A nanobody against a T9SS type A sorting domain-containing protein

The target is a T9SS type A sorting domain-containing protein from Mangrovimonas sp., possibly a single domain of it.

Target sequence: MKIKCYYQNQELTVSSQNTITAIHIYDLNGKVFYAIEPKKNNLTISLIDFNMASSVYIVKVQTQQGNFYKKFFVDKRFN

Starting nanobody, numbered sequentially along the chain: EVQLVESGGGVVQPGGSLRLSCVASRIIFSYHSFAWYRQTPGNQRDWLATIQIDGSTQYADSVKGRFTVSRDNAKNTVYLQMNSLRPEDTALYYCRDANYGYWGQGTLVTVSS

A model of the two together, with the target as the first chain:
Amino acid sequence: MKIKCYYQNQELTVSSQNTITAIHIYDLNGKVFYAIEPKKNNLTISLIDFNMASSVYIVKVQTQQGNFYKKFFVDKRFN
Amino acid sequence: EVQLVESGGGVVQPGGSLRLSCVASRIIFSYHSFAWYRQTPGNQRDWLATIQIDGSTQYADSVKGRFTVSRDNAKNTVYLQMNSLRPEDTALYYCRDANYGYWGQGTLVTVSS
């Protein structure tokens, strides 16, 4: 199973061979601050409303075939 | 799809207070974060405040200390308490679902003597 995630311009793009049933985003303290329940294989989500600090974040991608975790970096200098 | 309805706008004198409401439907409200924006004619919408899923908040410098965003998950409602209002706060105020980016229709606030 292949999951692709990348972050650019205050957007997180996620693609999966299997239908994505949920996406959760966590900060380094384990706090979830973003959650959606799409029914899509590919989507781009906007995080502009969260005024995110420069840090590493974790995205959990839930599919019917399993859950996947990826790290991504936010750098406010380039947002 | 998300539905957002703002209310509570009106005319108020400088130094006064107003509380705006945004009722959300067709979502599991407790899983969503929300933002307030405002817009004056001819300008882009300006971000004011965000309230996250757990109730934590962020504010633009221009309103910090005067505006308070809150949520009531039992009523599917987000609030914006606006205190110490100034003429420059006159604008159309919008609620936005931060998870999906959907906008309400807005509620007008006019601050004038």

All structures here are predicted, and every verdict on binding is calculated from their interfaces rather than measured.

The first trial makes Y31T+S33G+Y100D in the nanobody. Its Tyr31 grazes target Ala35, Ser33 rests against target Phe50, and Tyr100 lies on target Ile36 while hydrogen bonding to the backbone of Glu37. The combination is disfavored by the calculation, and no reliable binding pose emerges. Removing two aromatic rings and the serine side chain may cost packing, but the three effects cannot be separated. The starting design remains the parent sequence.

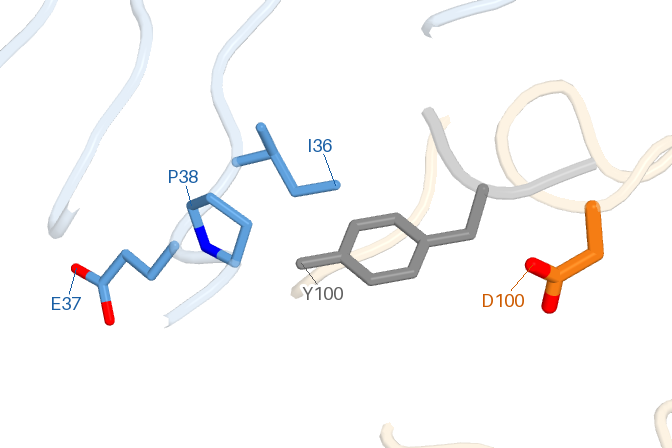
Y100D beside target Ile36, Glu37 and Pro38, with the old side chain in gray, the new one in orange and target residues in blue. Only one of the repeated predictions is pictured each time, with dashes for its possible hydrogen bonds; the description keeps to bonds found in a majority of the models.

Trial 2 combines S33A+I53L+A98F. Ser33 in CDR1 meets target Phe50, Ile53 in CDR2 brushes the target strand from Phe33 to Ala35, and Ala98 in CDR3 sits against target Asp49 and Phe50. Predicted affinity falls, and the variant cannot be placed with confidence. A phenyl ring may be too large for the space around Ala98, although either of the other changes could contribute.

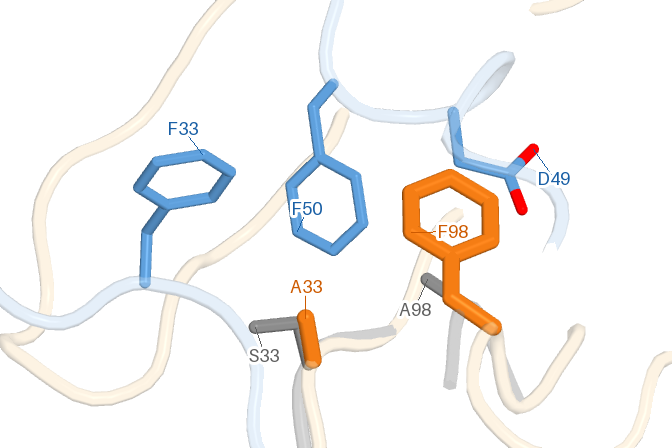
A98F and S33A, laid onto the earlier pose, with target Phe33, Asp49 and Phe50.

In trial 3, R96K alters the CDR3 arginine that forms a salt bridge with target Asp49. The change is predicted to destabilize the complex, and leaves the pose uncertain. Lysine keeps the positive charge, so the site probably also depends on the reach of arginine and its flat guanidinium group, which can offer a carboxylate two hydrogen bonds.

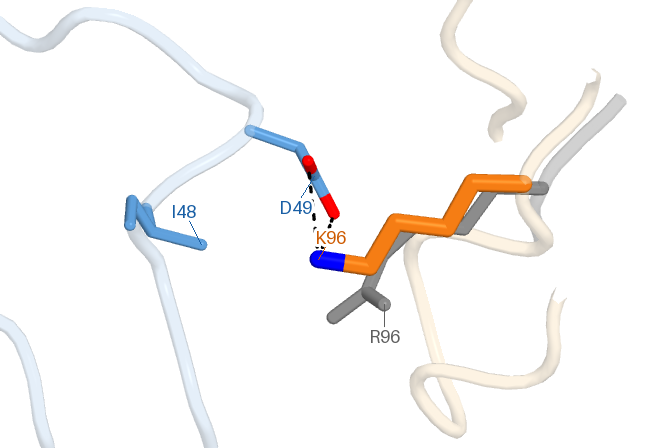
R96K with target Ile48 and Asp49.

Trial 4 takes S33A alone, removing the hydroxyl from the serine next to target Phe50. Predicted affinity is lower, with no dependable pose. Alanine should suit an aromatic neighbor, and the serine has no hydrogen bond to the target to lose, so the contacts do not explain this result.

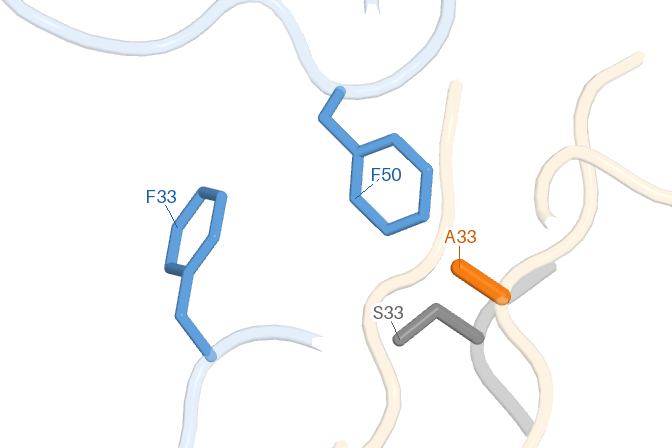
S33A with target Phe33 and Phe50.

Trial 5 introduces Q58W in CDR2, where the glutamine hydrogen bonds to the backbone of target Phe50. The calculation disfavors it and finds no convincing placement. A bulky, rigid indole probably cannot reproduce the bond made by a flexible amide.

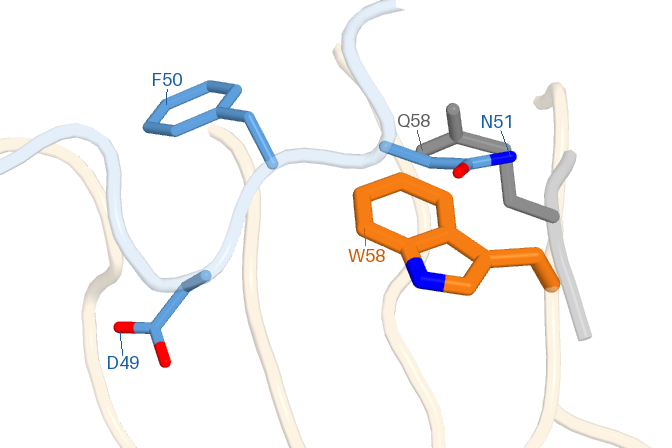
Q58W with target Asp49, Phe50 and Asn51.

Trial 6, Q58E, gives the same backbone-binding glutamine a charged replacement of nearly identical shape. Predicted affinity drops, and the pose is again unresolved. Glutamate cannot donate a hydrogen bond and brings negative charge near target Asp49. Taken with the tryptophan result, this suggests a preference for a slim, neutral amide.

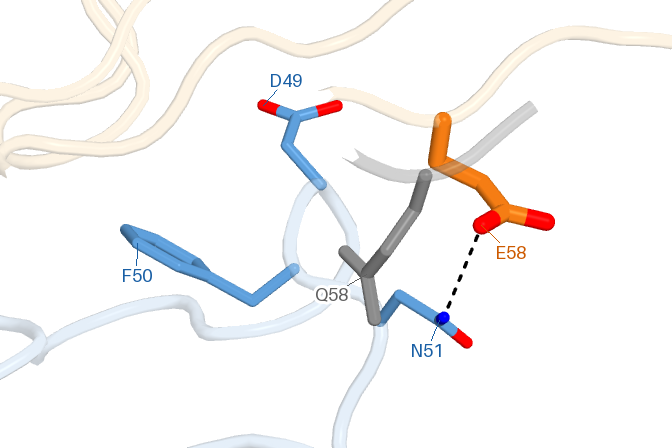
Q58E with target Asp49, Phe50 and Asn51.

In trial 7, I53D replaces the isoleucine that lightly touches target Phe33, Tyr34 and Ala35. This is predicted to destabilize the complex, for which no trustworthy model results. A carboxylate may be poorly accommodated beside this strand, though such faint contacts give little evidence.

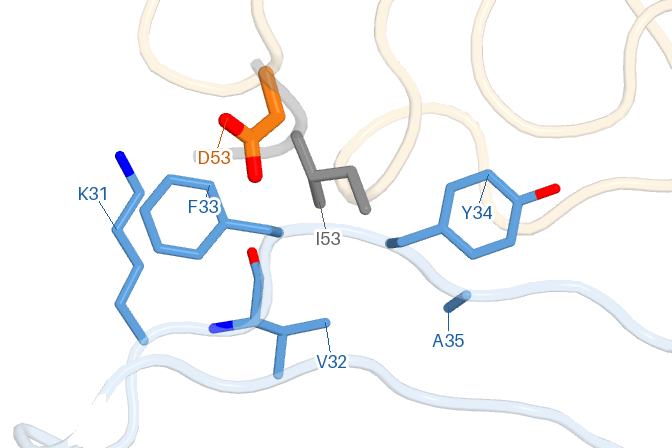
I53D with the target stretch from Lys31 to Ala35.

Trial 8 makes Y100E, at the CDR3 tyrosine that covers target Ile36 and bonds to the backbone of Glu37. The variant is disfavored by the calculation and has no settled pose. Like the aspartate in trial 1, glutamate takes a ring away from a nonpolar surface and puts an acid near Glu37, both plausible penalties.

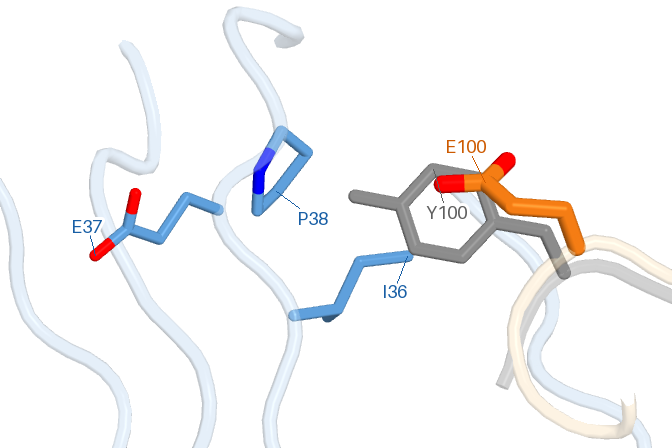
Y100E with target Ile36, Glu37 and Pro38.

Trial 9, I53V, trims one carbon from the isoleucine at the edge of target Phe33 to Ala35. Predicted affinity is lower, and the placement is unreliable. The sparse contacts offer no clear reason why so conservative a change should matter.

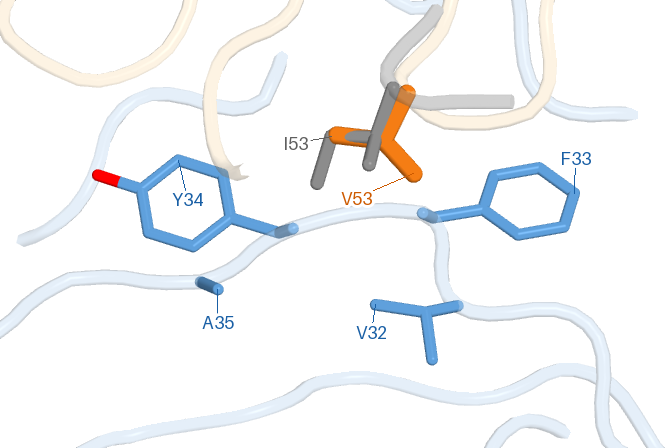
I53V with target Val32, Phe33, Tyr34 and Ala35.

Trial 10 introduces Q52Y at the CDR2 glutamine that hydrogen bonds to target Lys31. Predicted affinity falls, and no pose stands out. The ring may be too large for the space among target Lys31, Phe33 and Phe50.

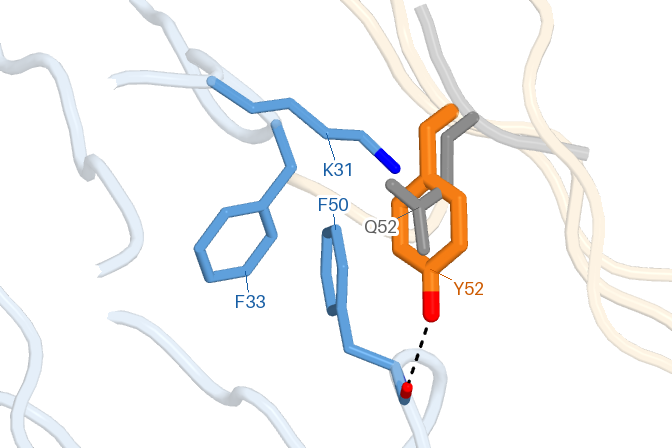
Q52Y with target Lys31, Phe33 and Phe50.

In trial 11, S56D replaces a CDR2 serine that also hydrogen bonds to target Lys31. The change is predicted to stabilize the complex. Asp56 forms a salt bridge with the lysine, and nanobody Gln58 gains a hydrogen bond to the backbone of target Asn51. The likely benefit is charge complementarity, since a short acid now joins nanobody Asp54 around the same positive group. S56D enters the parent sequence.

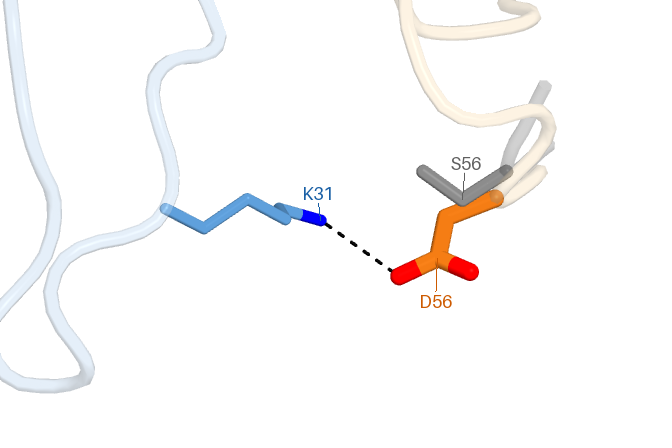
S56D with target Lys31.

Trial 12 makes N99L in CDR3. Asn99 bonds through its main chain to target Tyr34 and through its side chain to the backbone of target Ala35. The calculation strongly disfavors the variant and yields no credible pose. Leucine is similar in size but has no polar group, so it probably leaves the target backbone short of a partner.

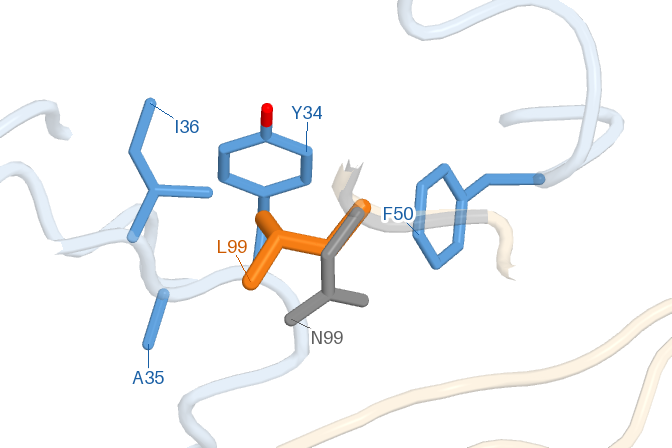
N99L, laid onto the earlier pose, with target Tyr34, Ala35, Ile36 and Phe50.

Trial 13, A98H, enlarges the alanine that fits against target Asp49 and Phe50. Predicted affinity falls sharply, and the pose becomes indeterminate. As with the phenylalanine included in trial 2, a ring probably crowds a site with room for little more than a methyl group.

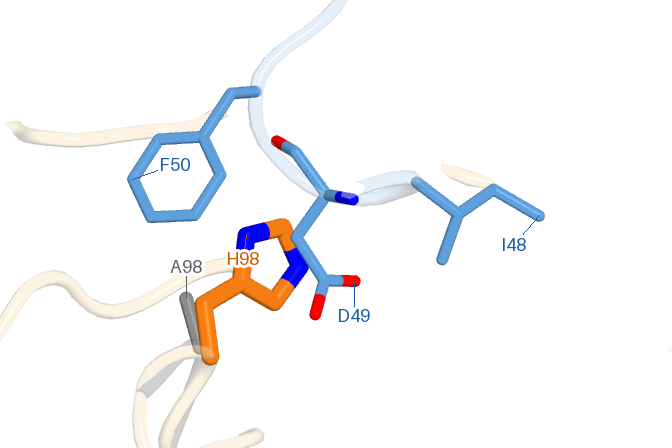
A98H, laid onto the earlier pose, with target Ile48, Asp49 and Phe50.

In trial 14, R96N replaces the arginine that lies against target Asp49 and pairs with its charge. Predicted affinity is much lower, with no secure placement. Asparagine is short and neutral and cannot make the salt bridge. Together with R96K, this points to a need for both the charge and the geometry of arginine.

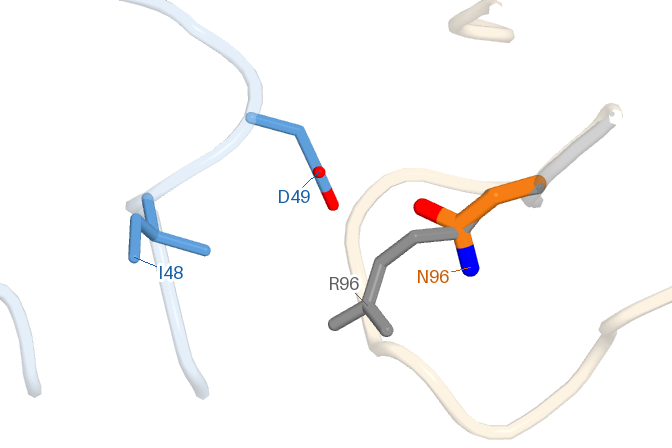
R96N, laid onto the earlier pose, with target Ile48 and Asp49.

Trial 15 introduces Y31K in CDR1, where the tyrosine has only a glancing contact with target Ala35. The change is favored by the calculation. The new lysine has no persistent target contact in this model, so direct interactions do not account for the gain, although longer-range attraction to acidic target residues is possible. The parent sequence now carries Y31K+S56D.

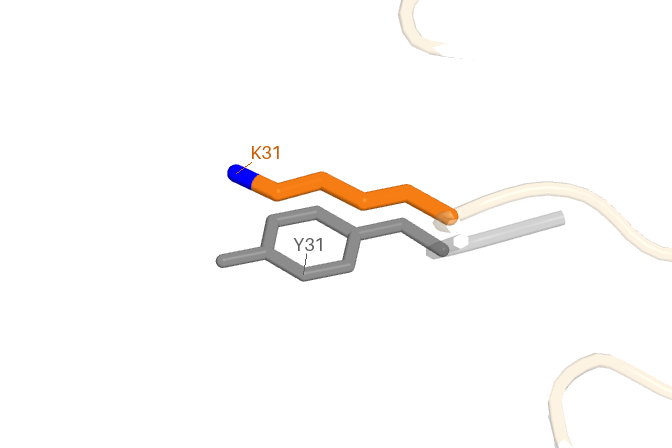
Y31K, with no target residue near enough to be drawn.

Trial 16 combines S33A+Q52L+N99Y. In the parent sequence, Ser33 touches target Phe50, Gln52 bonds to target Lys31, and Asn99 bonds to target Tyr34 and Ala35. Predicted affinity rises. Ala33 keeps the contact with Phe50, while Leu52 trades its hydrogen bond for packing against target Lys31 and Phe50. Tyr99 retains the main-chain bond to Tyr34, bonds to the backbone of target Phe33, and spreads across target Phe33, Tyr34, Ala35, Ile36 and Phe50.

Neighboring contacts shift too. Nanobody Trp47 gains a bond to the backbone of target Asp49, Asp56 settles against target Lys31, and Gln58 leans on target Asn51 while losing its bond to Phe50. Nanobody Ala35 and Thr50 no longer pack against Asp49. Broader burial of the aromatic patch is a plausible reason for the gain, and tyrosine, unlike leucine at position 99, can still bond to the backbone through its side chain. No single change can take the credit, however, and S33A was disfavored alone in an earlier background. All three join the parent sequence.

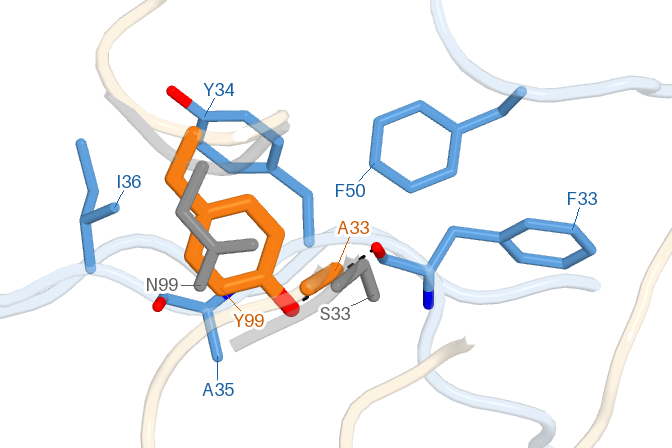
N99Y and S33A with target Phe33, Tyr34, Ala35, Ile36 and Phe50.

In trial 17, I53N replaces an isoleucine that now just skims target Val32 and Ala35. Predicted affinity is higher. Asn53 makes no lasting target contact, but nanobody Leu52 now reaches target Phe33, and nanobody Ala35 regains its contact with Asp49. The effect may be indirect, through the seating of CDR2. Aspartate and valine were tried in a different parent sequence, so no simple rule of size or polarity follows. I53N is carried forward.

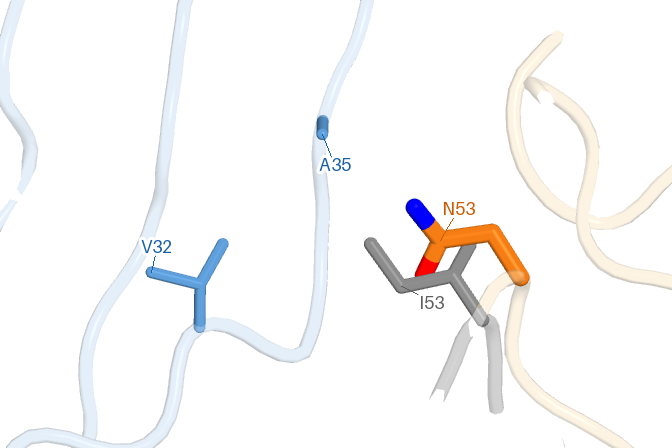
I53N with target Val32 and Ala35.

Trial 18 makes Y99D, at the tyrosine that spans target Phe33 to Ile36 and Phe50 and bonds to the strand's backbone. The change is predicted to destabilize the complex severely, and no well-defined pose remains. Aspartate gives up the ring's broad contact and sets a charge on a largely nonpolar patch. Asparagine and tyrosine can both donate a side-chain hydrogen bond, whereas leucine and aspartate cannot, which may explain the pattern at this position. Tyr99 stays.

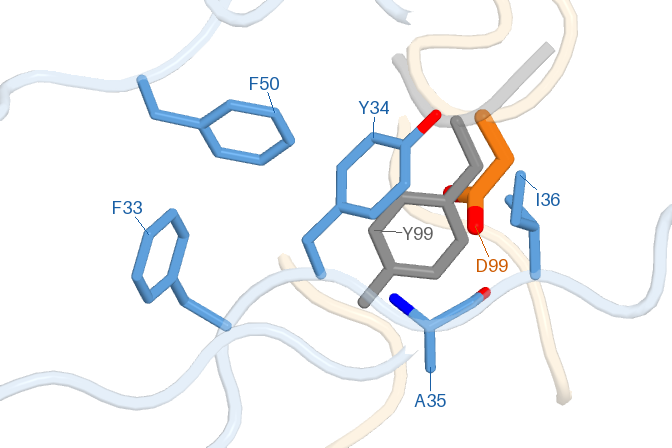
Y99D, laid onto the earlier pose, with target Phe33, Tyr34, Ala35, Ile36 and Phe50.

The best design overall comes from trial 17 and carries Y31K+S33A+Q52L+I53N+S56D+N99Y. Its predicted affinity is far higher than that of the starting nanobody, and its interface is modelled with confidence. In this model, nanobody Lys31 also forms a salt bridge with target Glu37.

Final sequence: EVQLVESGGGVVQPGGSLRLSCVASRIIFSKHAFAWYRQTPGNQRDWLATILNDGDTQYADSVKGRFTVSRDNAKNTVYLQMNSLRPEDTALYYCRDAYYGYWGQGTLVTVSS

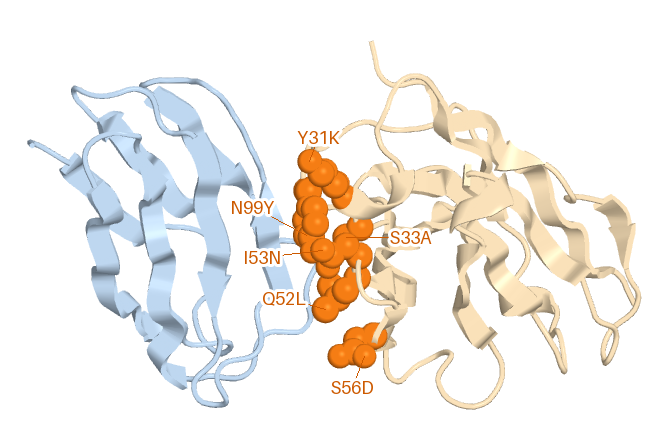
The whole final complex, with the target in pale blue, the nanobody in pale orange and the side chains that differ from the start as orange spheres.

The predictions favor a binder that covers the target's Phe33 to Ile36 strand and nearby Phe50 while pairing with the charges around them. On the nanobody, tyrosines at 99 and 100 supply both packing and hydrogen bonds to the target backbone, with leucine at 52 and a small alanine at 98 against Phe50. Target Asp49 is best met by Arg96, supported by hydrogen bonds from nanobody Tyr37, Trp47 and Thr50. Target Lys31 suits aspartates at 54 and 56, and the backbone around target Asn51 suits a neutral glutamine at 58. At the rim, lysine at 31 and asparagine at 53 are favored for less certain reasons. The calculations argue against replacing Arg96 even with lysine, against rings at 52, 58 or 98, against acids at 53, 58, 99 or 100, and against a side chain at 99 that cannot donate a hydrogen bond.